Target, a VOC family protein from Bacteroidota: MEIINCNLTIMVHSLEASIRFYTETLGFTLKHRFGNNWADIEGPGINLGLHPTADEIIQGNNLQIGIRVSDLKKATSDLMEKGLRMQPNKNDQANLNSFCDPDGNILYLIEI
Starting antibody, each chain numbered sequentially from its first residue: VH: QVQLTESGPGLVAPSQSLSITCTVSGFSVANRALHWVRQPPGKGLEWLVVILPLDFEFYNSALKSRLSISKDNSKSQVFLKMNSLQTDDTAMYYCARGRAIDYWGQGTTLTVSS VL: DIELTQSPATLSVTPGDSVSLSCRASQSVFDVLHWYQQKSHESPRLLIKYAKTLESGIPSRFSGSGSGTDFTLSINSVETEDFGMYFCQQNLYNVYTFGGGTKLEIK

Modelled complex:
């Protein structure tokens, strides 16, 4: 078996809102959009597939997207200026700020 | 059968605190978005707060300093607390479920009066 | 916060008329906008989710259209049970806002 690459599929209710979130808000790159059926997003070290669904999206704690930044305060301020609201981590870790995408999937900023 | 049932004190004096309970059945409170929404008499709907799975909480910004939400998964309950009540907090208070809110309780009336 | 402005505030119609209710957002919410009906002395009921998707059990005379900042709820051939309040609601980025509502009343 020869693996070419991998991607993580994110189930979404609004393809348009999610494309804008991952590209305009987070700064990832839209690689391809296939009508209203699928979008390929490229982030640093991660490939995402956005897949629309009419089904209920049930959030869990088994997967989260970690975003490593060089300056946590600046990255937090930049996202808040774009309308995002950060949540303190339940464990009160000072080097990490959590937030959600439009469908409630968990992301976090962490400073290296 | 999805059901949400609110219960609260009914009548409260100004400056006191409100505690309202939502008891749910037919789903797990751990797995769904749960809201409090109020409606003053003869007026529109005002969203107050949501608690998401993993206890992420988002608040109406104008009311955030007076509100808190919590839940007890083992009792299938969601709680609203609101401090410093005034007469304009008089409203019907609804518990509701979903990111597109697909289920609503019947509501419980709060009257804030001296 | 994103404001939602509904118009008209009141719409008086005769059963059988077709109507359109407007909701305008202060900034783009893409299609993350939902419509609710509230009859007198009842809790709200979800009609349309994500601008255009009819909720299960809702009659097909209801439809939604629009995206971005301008949204419309349409009722084709209003029935007597349709009179009441209609609210739009957005939840982009997990903060929720309701419009002020449109009252649909019998002429």
């Amino acid at each position: 078996m020869e693996i070419i690459n991998c991607n993580l599929t994110i189930m979404v209710h609004s393809l348009e809102a999610s494309i804008r979130f991952y590209t305009e808000t987070l700064g990832f790159t839209l690689k391809h959009r296939f009508g209203n059926n699928w979008a390929d997003i490229e982030g640093p070290g991660i490939n995402l597939g956005l897949h629309p669904t009419a089904d209920e999206i049930i959030q869990g704690n088994n997967l989260q997207i970690g975003i490593r930044v060089s300056d946590l305060k600046k990255a937090t301020s930049d996202l808040m200026e774009k309308g995002l609201r950060m949540q303190p981590n339940k464990n009160d870790q000072a080097n990490l700020n959590s937030f959600c995408d439009p469908d409630g999937n968990i992301l976090y900023l962490i400073e290296i | 059968q999805v059901q949400l049932t609110e219960s609260g004190p009914g009548l409260v004096a100004p400056s006191q605190s409100l505690s309202i309970t939502c008891t749910v059945s037919g789903f797990s409170v751990a797995n769904r978005a749960l809201h409090w929404v109020r409606q003053p008499p003869g007026k529109g709907l005002e969203w107050l707060v949501v608690i998401l799975p993993l206890d992420f909480e988002f608040y109406n910004s104008a009311l955030k300093s007076r509100l808190s939400i919590s839940k007890d998964n083992s009792k299938s309950q969601v709680f609203l607390k609101m401090n410093s009540l005034q007469t304009d907090d008089t409203a019907m208070y609804y518990c509701a479920r979903g990111r597109a809110i697909d289920y609503w309780g019947q509501g419980t009336t709060l009257t804030v009066s001296s | 916060d994103i404001e939602l402005t509904q118009s008209p505030a009141t719409l008086s119609v005769t059963p059988g008329d077709s109507v359109s209710l407007s909701c305008r957002a202060s900034q783009s919410v893409f299609d993350v906008l939902h419509w609710y009906q509230q009859k007198s002395h009842e809790s709200p009921r979800l009609l349309i989710k994500y601008a255009k998707t009819l909720e299960s059990g809702i009659p097909s005379r209801f439809s939604g259209s629009g995206s971005g900042t301008d949204f419309t709820l349409s009722i084709n051939s209003v029935e007597t049970e349709d009179f009441g309040m209609y609210f739009c609601q957005q939840n982009l980025y997990n903060v929720y806002t309701f419009g002020g509502g449109t009252k649909l009343e019998i002429k």

Every structure and every outcome described here was computed, not measured: the complexes are predicted models, and the effects were judged from their binding interfaces.

## Step 1: heavy-chain P53I/F58W

Both replacements fell in CDR-H2 of the starting design, the first best design so far. Heavy-chain Pro53 packed against the target's Gln59, and heavy-chain Phe58 lay against the target's Arg85 and Gln87. In silico, the P53I/F58W variant's affinity declined sharply relative to the best design so far, so neither replacement was kept. The model gave no trustworthy placement, leaving no new contacts to read. Tryptophan is bulkier than phenylalanine and may have fitted poorly, but the two changes cannot be separated.

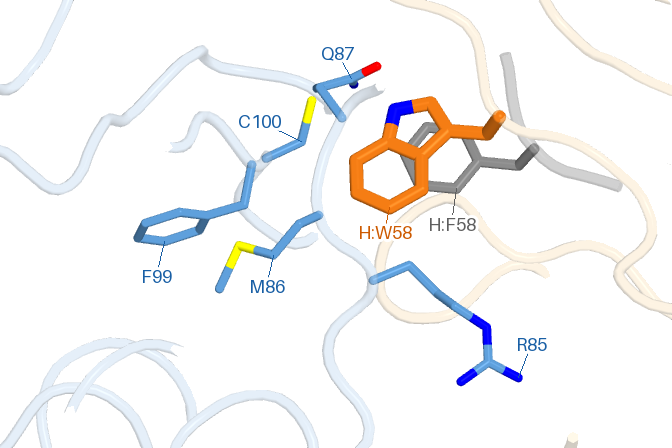
Heavy-chain F58W near the target's Arg85, Met86, Gln87, Phe99 and Cys100, with the old side chain in gray, the new one in orange and the target's residues in blue. In every panel, a dashed line is a polar contact in that particular model; a bond that most other predictions lack is treated as absent in the text.

## Step 2: heavy-chain F56S with light-chain F30L/Y50R/N94Y

Heavy-chain Phe56, in CDR-H2, packed on the target's Gln87, Ser98, Phe99, Cys100 and Ile106. On the light chain, Phe30 (CDR-L1) covered the target's Glu16, Ala17 and Arg20, Tyr50 (CDR-L2) packed on His13, and the Asn94 side chain (CDR-L3) hydrogen-bonded to the backbone of Asp101. In the four-replacement variant, the modelled bond with the target was far weaker than in the best design so far, and the starting design stayed in place. The binder's position was again too uncertain to interpret. Small, polar serine probably suits the target's largely nonpolar Phe99, Cys100 and Ile106 poorly, though any of the four could have contributed.

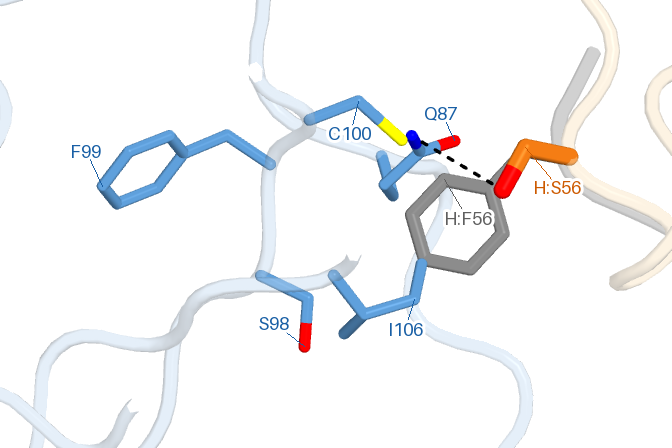
Heavy-chain F56S near the target's Gln87, Ser98, Phe99, Cys100 and Ile106.

## Step 3: heavy-chain P53Q with light-chain F30Y

This step returned to two positions already described: heavy-chain Pro53, against the target's Gln59, and light-chain Phe30, over the target's Glu16, Ala17 and Arg20. In the computed model, P53Q/F30Y rendered the binder far stickier toward the target, and both replacements were carried forward. Heavy-chain Gln53 packed on the target's Gln59 and Ile106, and its side chain hydrogen-bonded to the backbone of Gly60 and Gly104. Light-chain Tyr30 kept Ala17 and Arg20. Elsewhere, heavy-chain Asn31 gained packing on Ile58 and a backbone-to-backbone hydrogen bond with Gln59, while heavy-chain Arg97 formed a salt bridge with Glu56. A likely factor is that glutamine's side chain can hydrogen-bond and proline's cannot, but the pair was tested together.

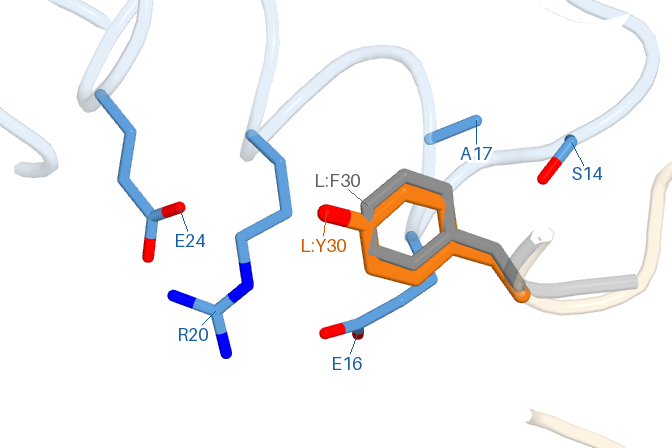
Light-chain F30Y near the target's Ser14, Glu16, Ala17, Arg20 and Glu24.

## Step 4: heavy-chain R32F/L54F/F56I/E57I

Heavy-chain Arg32, in CDR-H1, formed a salt bridge with the target's Glu56. The other three sat in CDR-H2: Leu54 packed on the target's Asn61 and Ile106, Phe56 on Gln87, Ser98, Cys100 and Ile106, and Glu57 paired with Lys90 while its backbone hydrogen-bonded to Gln87. In silico, the variant's affinity declined greatly relative to the best design so far, which was retained. No dependable pose emerged. Two of the replacements removed charges that had faced opposite charges on the target, a plausible part of the loss.

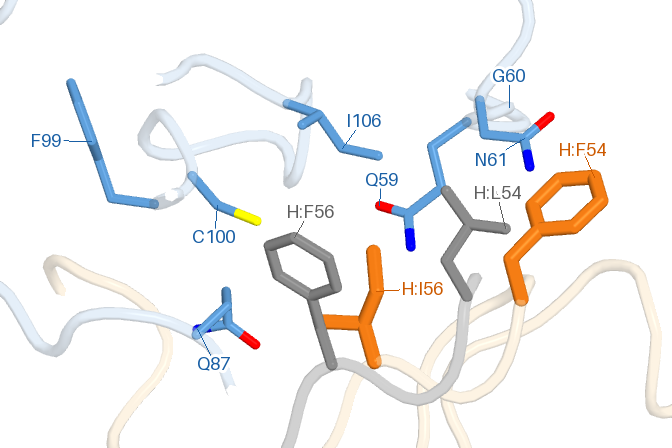
Heavy-chain F56I and L54F near the target's Gln59, Gly60, Asn61, Gln87, Phe99, Cys100 and Ile106.

## Step 5: heavy-chain Q53R/E57L

Heavy-chain Gln53 packed on the target's Gln59 and Ile106 and hydrogen-bonded to the backbone of Gly60 and Gly104. Heavy-chain Glu57 held its salt bridge with Lys90 and its backbone bond to Gln87. In the Q53R/E57L variant, the bond with the target was predicted to be much weaker than in the best design so far, and both replacements were dropped. Arg53 still packed on Gln59, Gly60 and Ile106 but kept only the Gly60 hydrogen bond. Leu57 retained the backbone bond to Gln87 but, being uncharged, could not pair with Lys90. Those losses may contribute, though they seem modest beside so large a fall.

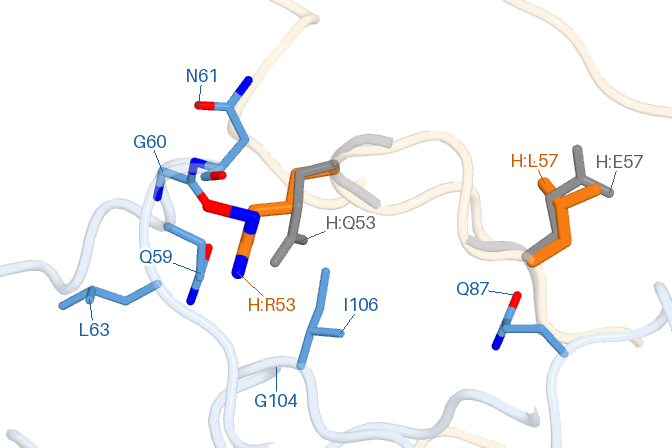
Heavy-chain Q53R and E57L near the target's Gln59, Gly60, Asn61, Leu63, Gln87, Gly104 and Ile106.

## Step 6: heavy-chain R99Q with light-chain Y93W

Heavy-chain Arg99, in CDR-H3, hydrogen-bonded to the backbone of the target's Pro102 and packed on Asp103. Light-chain Tyr93, in CDR-L3, packed on the target's Phe21. The modelling rendered the R99Q/Y93W binder far less sticky toward the target, so the best design so far was unchanged. The whole binder moved: Gln99 now packed on Pro88, with its backbone bonded to Asp92, and Trp93 lay on Arg85 and Gln87. Hydrogen bonds from heavy-chain Asn31 and Gln53 disappeared. Because the placement itself changed, the contacts do not show which replacement was responsible.

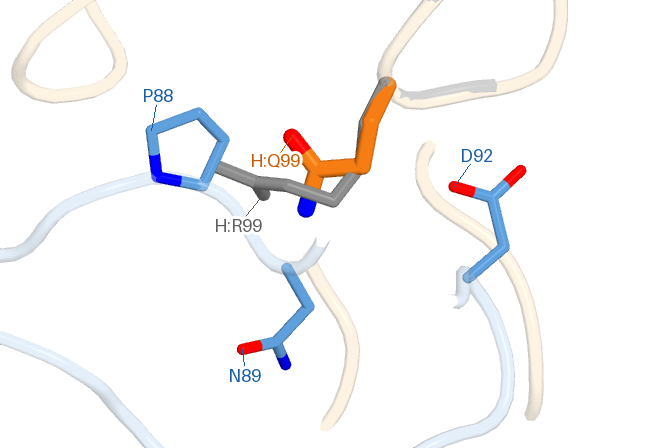
Heavy-chain R99Q near the target's Pro88, Asn89 and Asp92, with the old binder laid onto the new pose.

## Step 7: heavy-chain N31H/R32K with light-chain D31N/Y50N

In CDR-H1, heavy-chain Asn31 packed on the target's Ile58 and Gln59 and shared a backbone-to-backbone hydrogen bond with Gln59, beside Arg32 and its salt bridge to Glu56. Light-chain Asp31 (CDR-L1) hydrogen-bonded to the target's Ser14, and light-chain Tyr50 packed on His13. In silico, the variant's affinity declined strongly relative to the best design so far, and none of the four was adopted. The model could not place the binder reliably. R32K preserved the positive charge, so charge loss there is no explanation; Y50N, which gave up an aromatic ring beside His13, is one candidate among several.

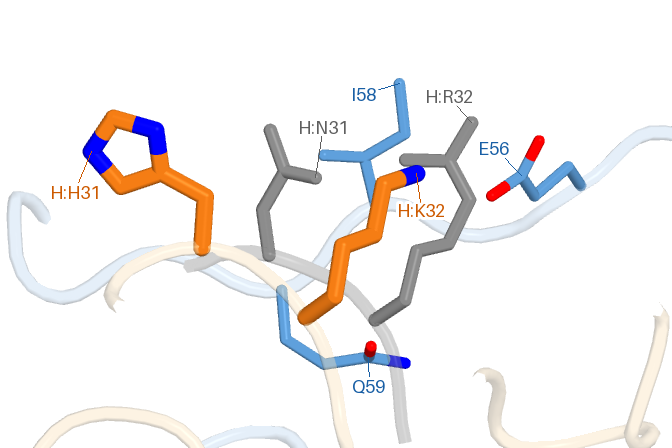
Heavy-chain R32K and N31H near the target's Glu56, Ile58 and Gln59.

## Step 8: heavy-chain N31K/D55N with light-chain Y30R/N94A

Heavy-chain Asn31 kept the contacts just described, and heavy-chain Asp55, in CDR-H2, made a backbone hydrogen bond to the target's Lys90. Light-chain Tyr30 packed on the target's Ala17 and Arg20, and the light-chain Asn94 side chain bonded to the backbone of Asp101. In this variant, the bond with the target was modelled as far weaker than in the best design so far, which stood. Once more there was no reliable pose. Y30R would place a positive charge near the target's Arg20, a likely source of repulsion, but its share of the loss is unknown.

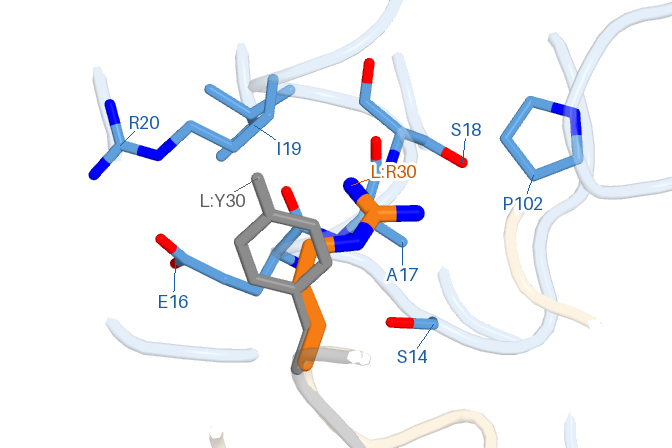
Light-chain Y30R near the target's Ser14, Glu16, Ala17, Ser18, Ile19, Arg20 and Pro102, with the variant laid onto the earlier design's pose.

## Step 9: heavy-chain F58N/R99Q

Heavy-chain Phe58 now packed on the target's Arg85 and Cys100, while Arg99 bonded to the backbone of Pro102 and packed on Asp103. The computed complex made the F58N/R99Q binder less sticky toward the target, and the replacements were not kept. Asn58 touched only Arg85. Gln99 hydrogen-bonded to the backbone of Asp103 instead of Pro102, and heavy-chain Arg32 gained packing on Ile58. Asparagine's smaller, polar side chain fits the missing Cys100 contact, but whether that loss or the change at 99 drove the decline is unresolved.

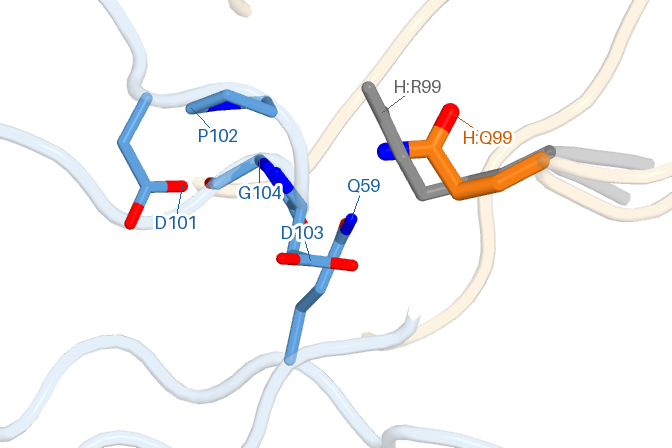
Heavy-chain R99Q near the target's Gln59, Asp101, Pro102, Asp103 and Gly104.

## Step 10: heavy-chain A33R/L54V

Heavy-chain Ala33, in CDR-H1, only grazed the target's Gln59, and heavy-chain Leu54 packed on Asn61 and Ile106. In silico, the A33R/L54V variant's affinity declined relative to the best design so far, which remained the reference. Arg33 made only light contact with Pro102, Asp103 and Gly104. Val54 packed on Gly60, Asn61 and Ile106, heavy-chain Arg99 formed a salt bridge with Asp103, and light-chain Tyr93 reached Pro102. Against those gains, heavy-chain Asn31 lost its contacts with Ile58 and its bond with Gln59, and Gln53 lost its bond to Gly60. Arginines at both 33 and 99 may have crowded positive charge near Asp103.

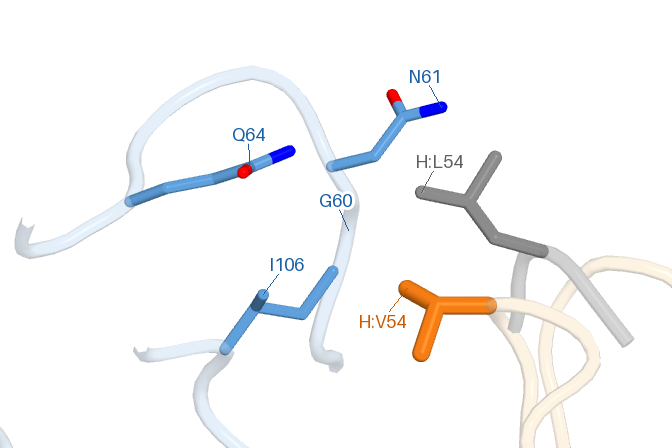
Heavy-chain L54V near the target's Gly60, Asn61, Gln64 and Ile106.

## Step 11: heavy-chain A33R/F58N

The old residues were heavy-chain Ala33, brushing the target's Gln59, and heavy-chain Phe58, packed on Arg85 and Cys100. In the A33R/F58N variant, the predicted bond with the target was weaker than in the best design so far, so both were set aside. Arg33 again made only slight contacts, with Gln59, Pro102, Asp103 and Gly104, and Asn58 kept Arg85 alone. Heavy-chain Arg99 exchanged its bond to the Pro102 backbone for bonds to His13 and the Asp103 backbone, and heavy-chain Glu57 lost its salt bridge with Lys90. Crowding between two arginines is again possible, but not isolated.

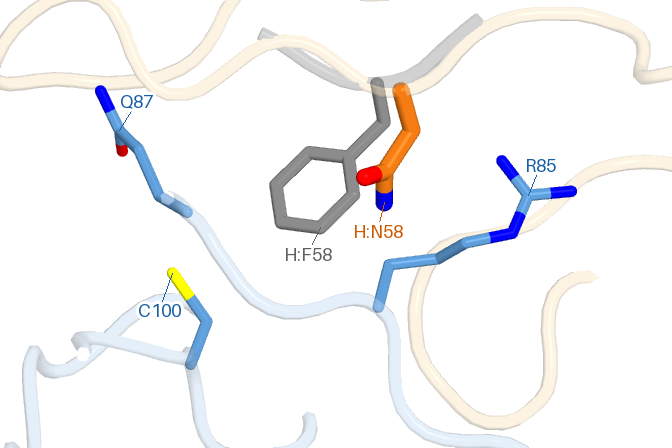
Heavy-chain F58N near the target's Arg85, Gln87 and Cys100.

## Step 12: heavy-chain L54V with light-chain Y93W

Heavy-chain Leu54 packed on the target's Asn61 and Ile106, and light-chain Tyr93 on Phe21. By the model's estimate, L54V/Y93W rendered the binder less sticky toward the target, and the best design so far held. Yet both new residues touched more of the target: Val54 met Gly60, Asn61 and Ile106, and Trp93 met Phe21, Leu84 and Pro102. The losses lay elsewhere, in heavy-chain Asn31's bond with Gln59 and in Gln53's bond to Gly104 and packing on Ile106. The contacts at the replaced positions do not explain the decline.

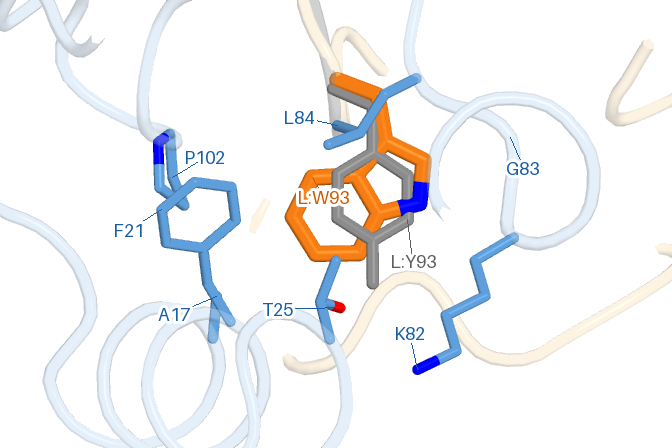
Light-chain Y93W near the target's Ala17, Phe21, Thr25, Lys82, Gly83, Leu84 and Pro102.

## Step 13: heavy-chain R32L/F56I

Heavy-chain Arg32 held its salt bridge with the target's Glu56, and heavy-chain Phe56 packed on Gln87, Ser98, Cys100 and Ile106. In silico, the R32L/F56I variant's affinity declined relative to the best design so far, and neither replacement was carried forward. Leu32 still packed on Glu56 but without the salt bridge, and Ile56 kept Gln87, Cys100 and Ile106 but not Ser98. Leucine has no charge to offer Glu56, which probably counted against it; the smaller, non-aromatic isoleucine may have added to the loss.

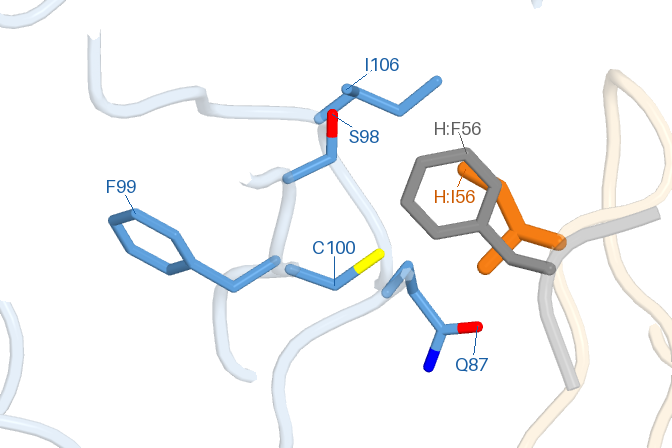
Heavy-chain F56I near the target's Gln87, Ser98, Phe99, Cys100 and Ile106.

## Step 14: heavy-chain A33R/L54V/R99Q with light-chain Y93W

These four replacements had all appeared before, but never together. The old residues were heavy-chain Ala33 (grazing the target's Gln59), Leu54 (on Asn61 and Ile106) and Arg99 (on Pro102 and Asp103), and light-chain Tyr93 (on Phe21). In the combined variant, the bond with the target was predicted to be stronger than in the best design so far, and all four were carried forward. Arg33 now hydrogen-bonded to the Pro102 backbone. Gln99 bonded to His13, Asp103 and the Pro102 backbone, Val54 packed on Gln59, Gly60 and Ile106, and Trp93 packed on Phe21 and Pro102. Heavy-chain Gln53 gained a bond to Gln59 but lost those to Gly60 and Gly104, and Asn31 lost its backbone bond. Neutral Gln99 may have relieved the charge crowding beside Arg33, though no single replacement can take the credit.

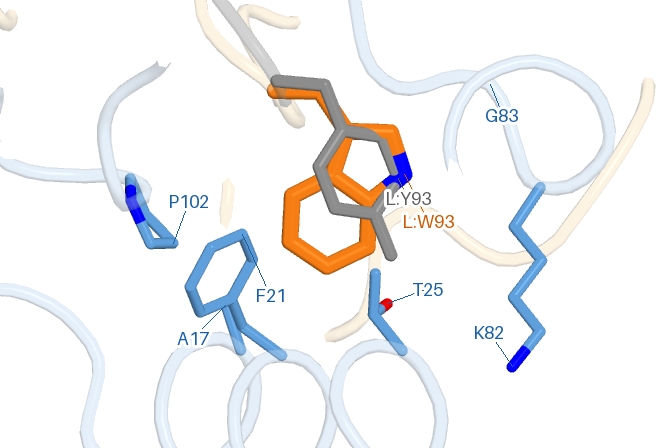
Light-chain Y93W near the target's Ala17, Phe21, Thr25, Lys82, Gly83 and Pro102.

## Step 15: heavy-chain F56Y with light-chain N94L

Heavy-chain Phe56 packed on the target's Gln87, Phe99, Cys100 and Ile106, and the light-chain Asn94 side chain bonded to the Asp101 backbone. The computed interface left the F56Y/N94L binder far less sticky toward the target, so both were rejected. Tyr56 gained a hydrogen bond to Ser98 but no longer packed on Phe99. Leu94 packed on Cys100 instead of bonding to Asp101. Heavy-chain Arg33 gained a bond to the Asp103 backbone, while Gln99 lost its bond to the Pro102 backbone. Leucine's side chain cannot hydrogen-bond, which may explain part of the drop.

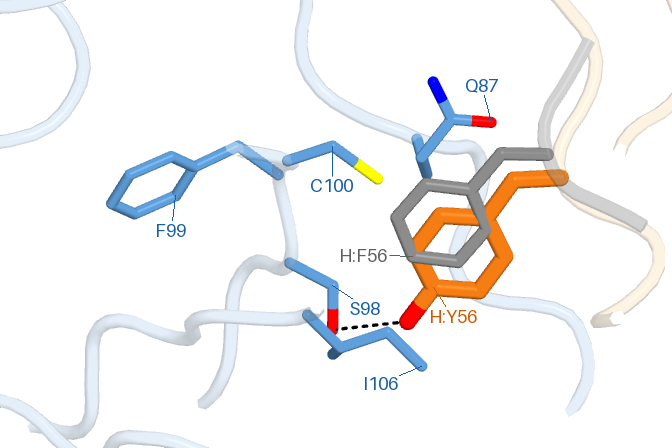
Heavy-chain F56Y near the target's Gln87, Ser98, Phe99, Cys100 and Ile106.

## Step 16: heavy-chain R33W/F58N

Heavy-chain Arg33 hydrogen-bonded to the backbone of the target's Pro102, and heavy-chain Phe58 packed on Arg85 and Cys100. In silico, the R33W/F58N variant's affinity improved over the best design so far, and both replacements were kept. Trp33 packed on Asp103 and Gly104. Asn58 gave up Cys100 but kept Arg85 and hydrogen-bonded to Gln87, something phenylalanine's side chain cannot do. Heavy-chain Gln53 gained a bond to the Gln59 backbone, and light-chain Trp93 reached Gly83. The new bond to Gln87 is a plausible contributor, but the effects of the two replacements were not separated.

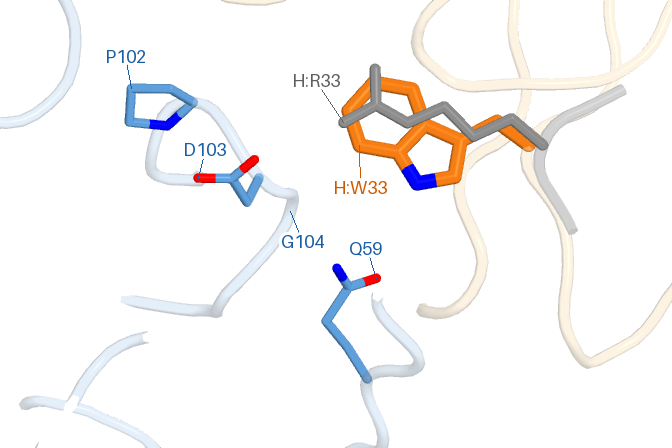
Heavy-chain R33W near the target's Gln59, Pro102, Asp103 and Gly104.

## The best design

The design from step 16 was the best overall, with a predicted affinity far better than the starting antibody's. It carries heavy-chain A33W/P53Q/L54V/F58N/R99Q and light-chain F30Y/Y93W.

Final design: VH: QVQLTESGPGLVAPSQSLSITCTVSGFSVANRWLHWVRQPPGKGLEWLVVILQVDFENYNSALKSRLSISKDNSKSQVFLKMNSLQTDDTAMYYCARGQAIDYWGQGTTLTVSS VL: DIELTQSPATLSVTPGDSVSLSCRASQSVYDVLHWYQQKSHESPRLLIKYAKTLESGIPSRFSGSGSGTDFTLSINSVETEDFGMYFCQQNLWNVYTFGGGTKLEIK

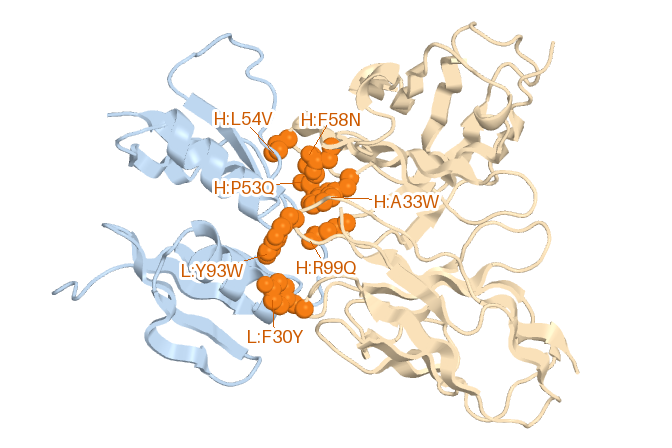
The whole final complex, with the target in pale blue, the binder in pale orange and the side chains that differ from the start as orange spheres.

## What this target wants from a binder

The predictions favor a large aromatic at heavy-chain 56, against the target's Gln87, Phe99, Cys100 and Ile106. Phenylalanine was the best residue tried: serine, isoleucine and tyrosine all came with declines, though always alongside other replacements.

Around it, they favor polar and charged partners. Arginine at heavy-chain 32 pairs with Glu56, and phenylalanine, lysine and leucine there all accompanied losses. Glutamine at heavy-chain 53 suits the loop around Gln59. Light-chain Asn94, bonding to the Asp101 backbone, never gave way to a better residue. Glutamate at heavy-chain 57 is a more tentative preference, since the final model lacks its salt bridge with Lys90.

On the light chain, aromatics are favored at 30, 50 and 93, facing the target's Ala17 and Arg20, His13, and Phe21 and Pro102 respectively.

Some preferences depended on their neighbors. Heavy-chain Val54, Asn58 and Gln99 and light-chain Trp93 appeared in both weaker and stronger variants, and heavy-chain Trp33 was tried only once, with N58. They are best treated as a set.

The predictions advise against shrinking heavy-chain Phe56, removing the charge at heavy-chain 32, placing a positive charge at light-chain 30, or losing the hydrogen-bonding side chain at light-chain 94. Since no replacement was tested alone, each lesson remains an inference.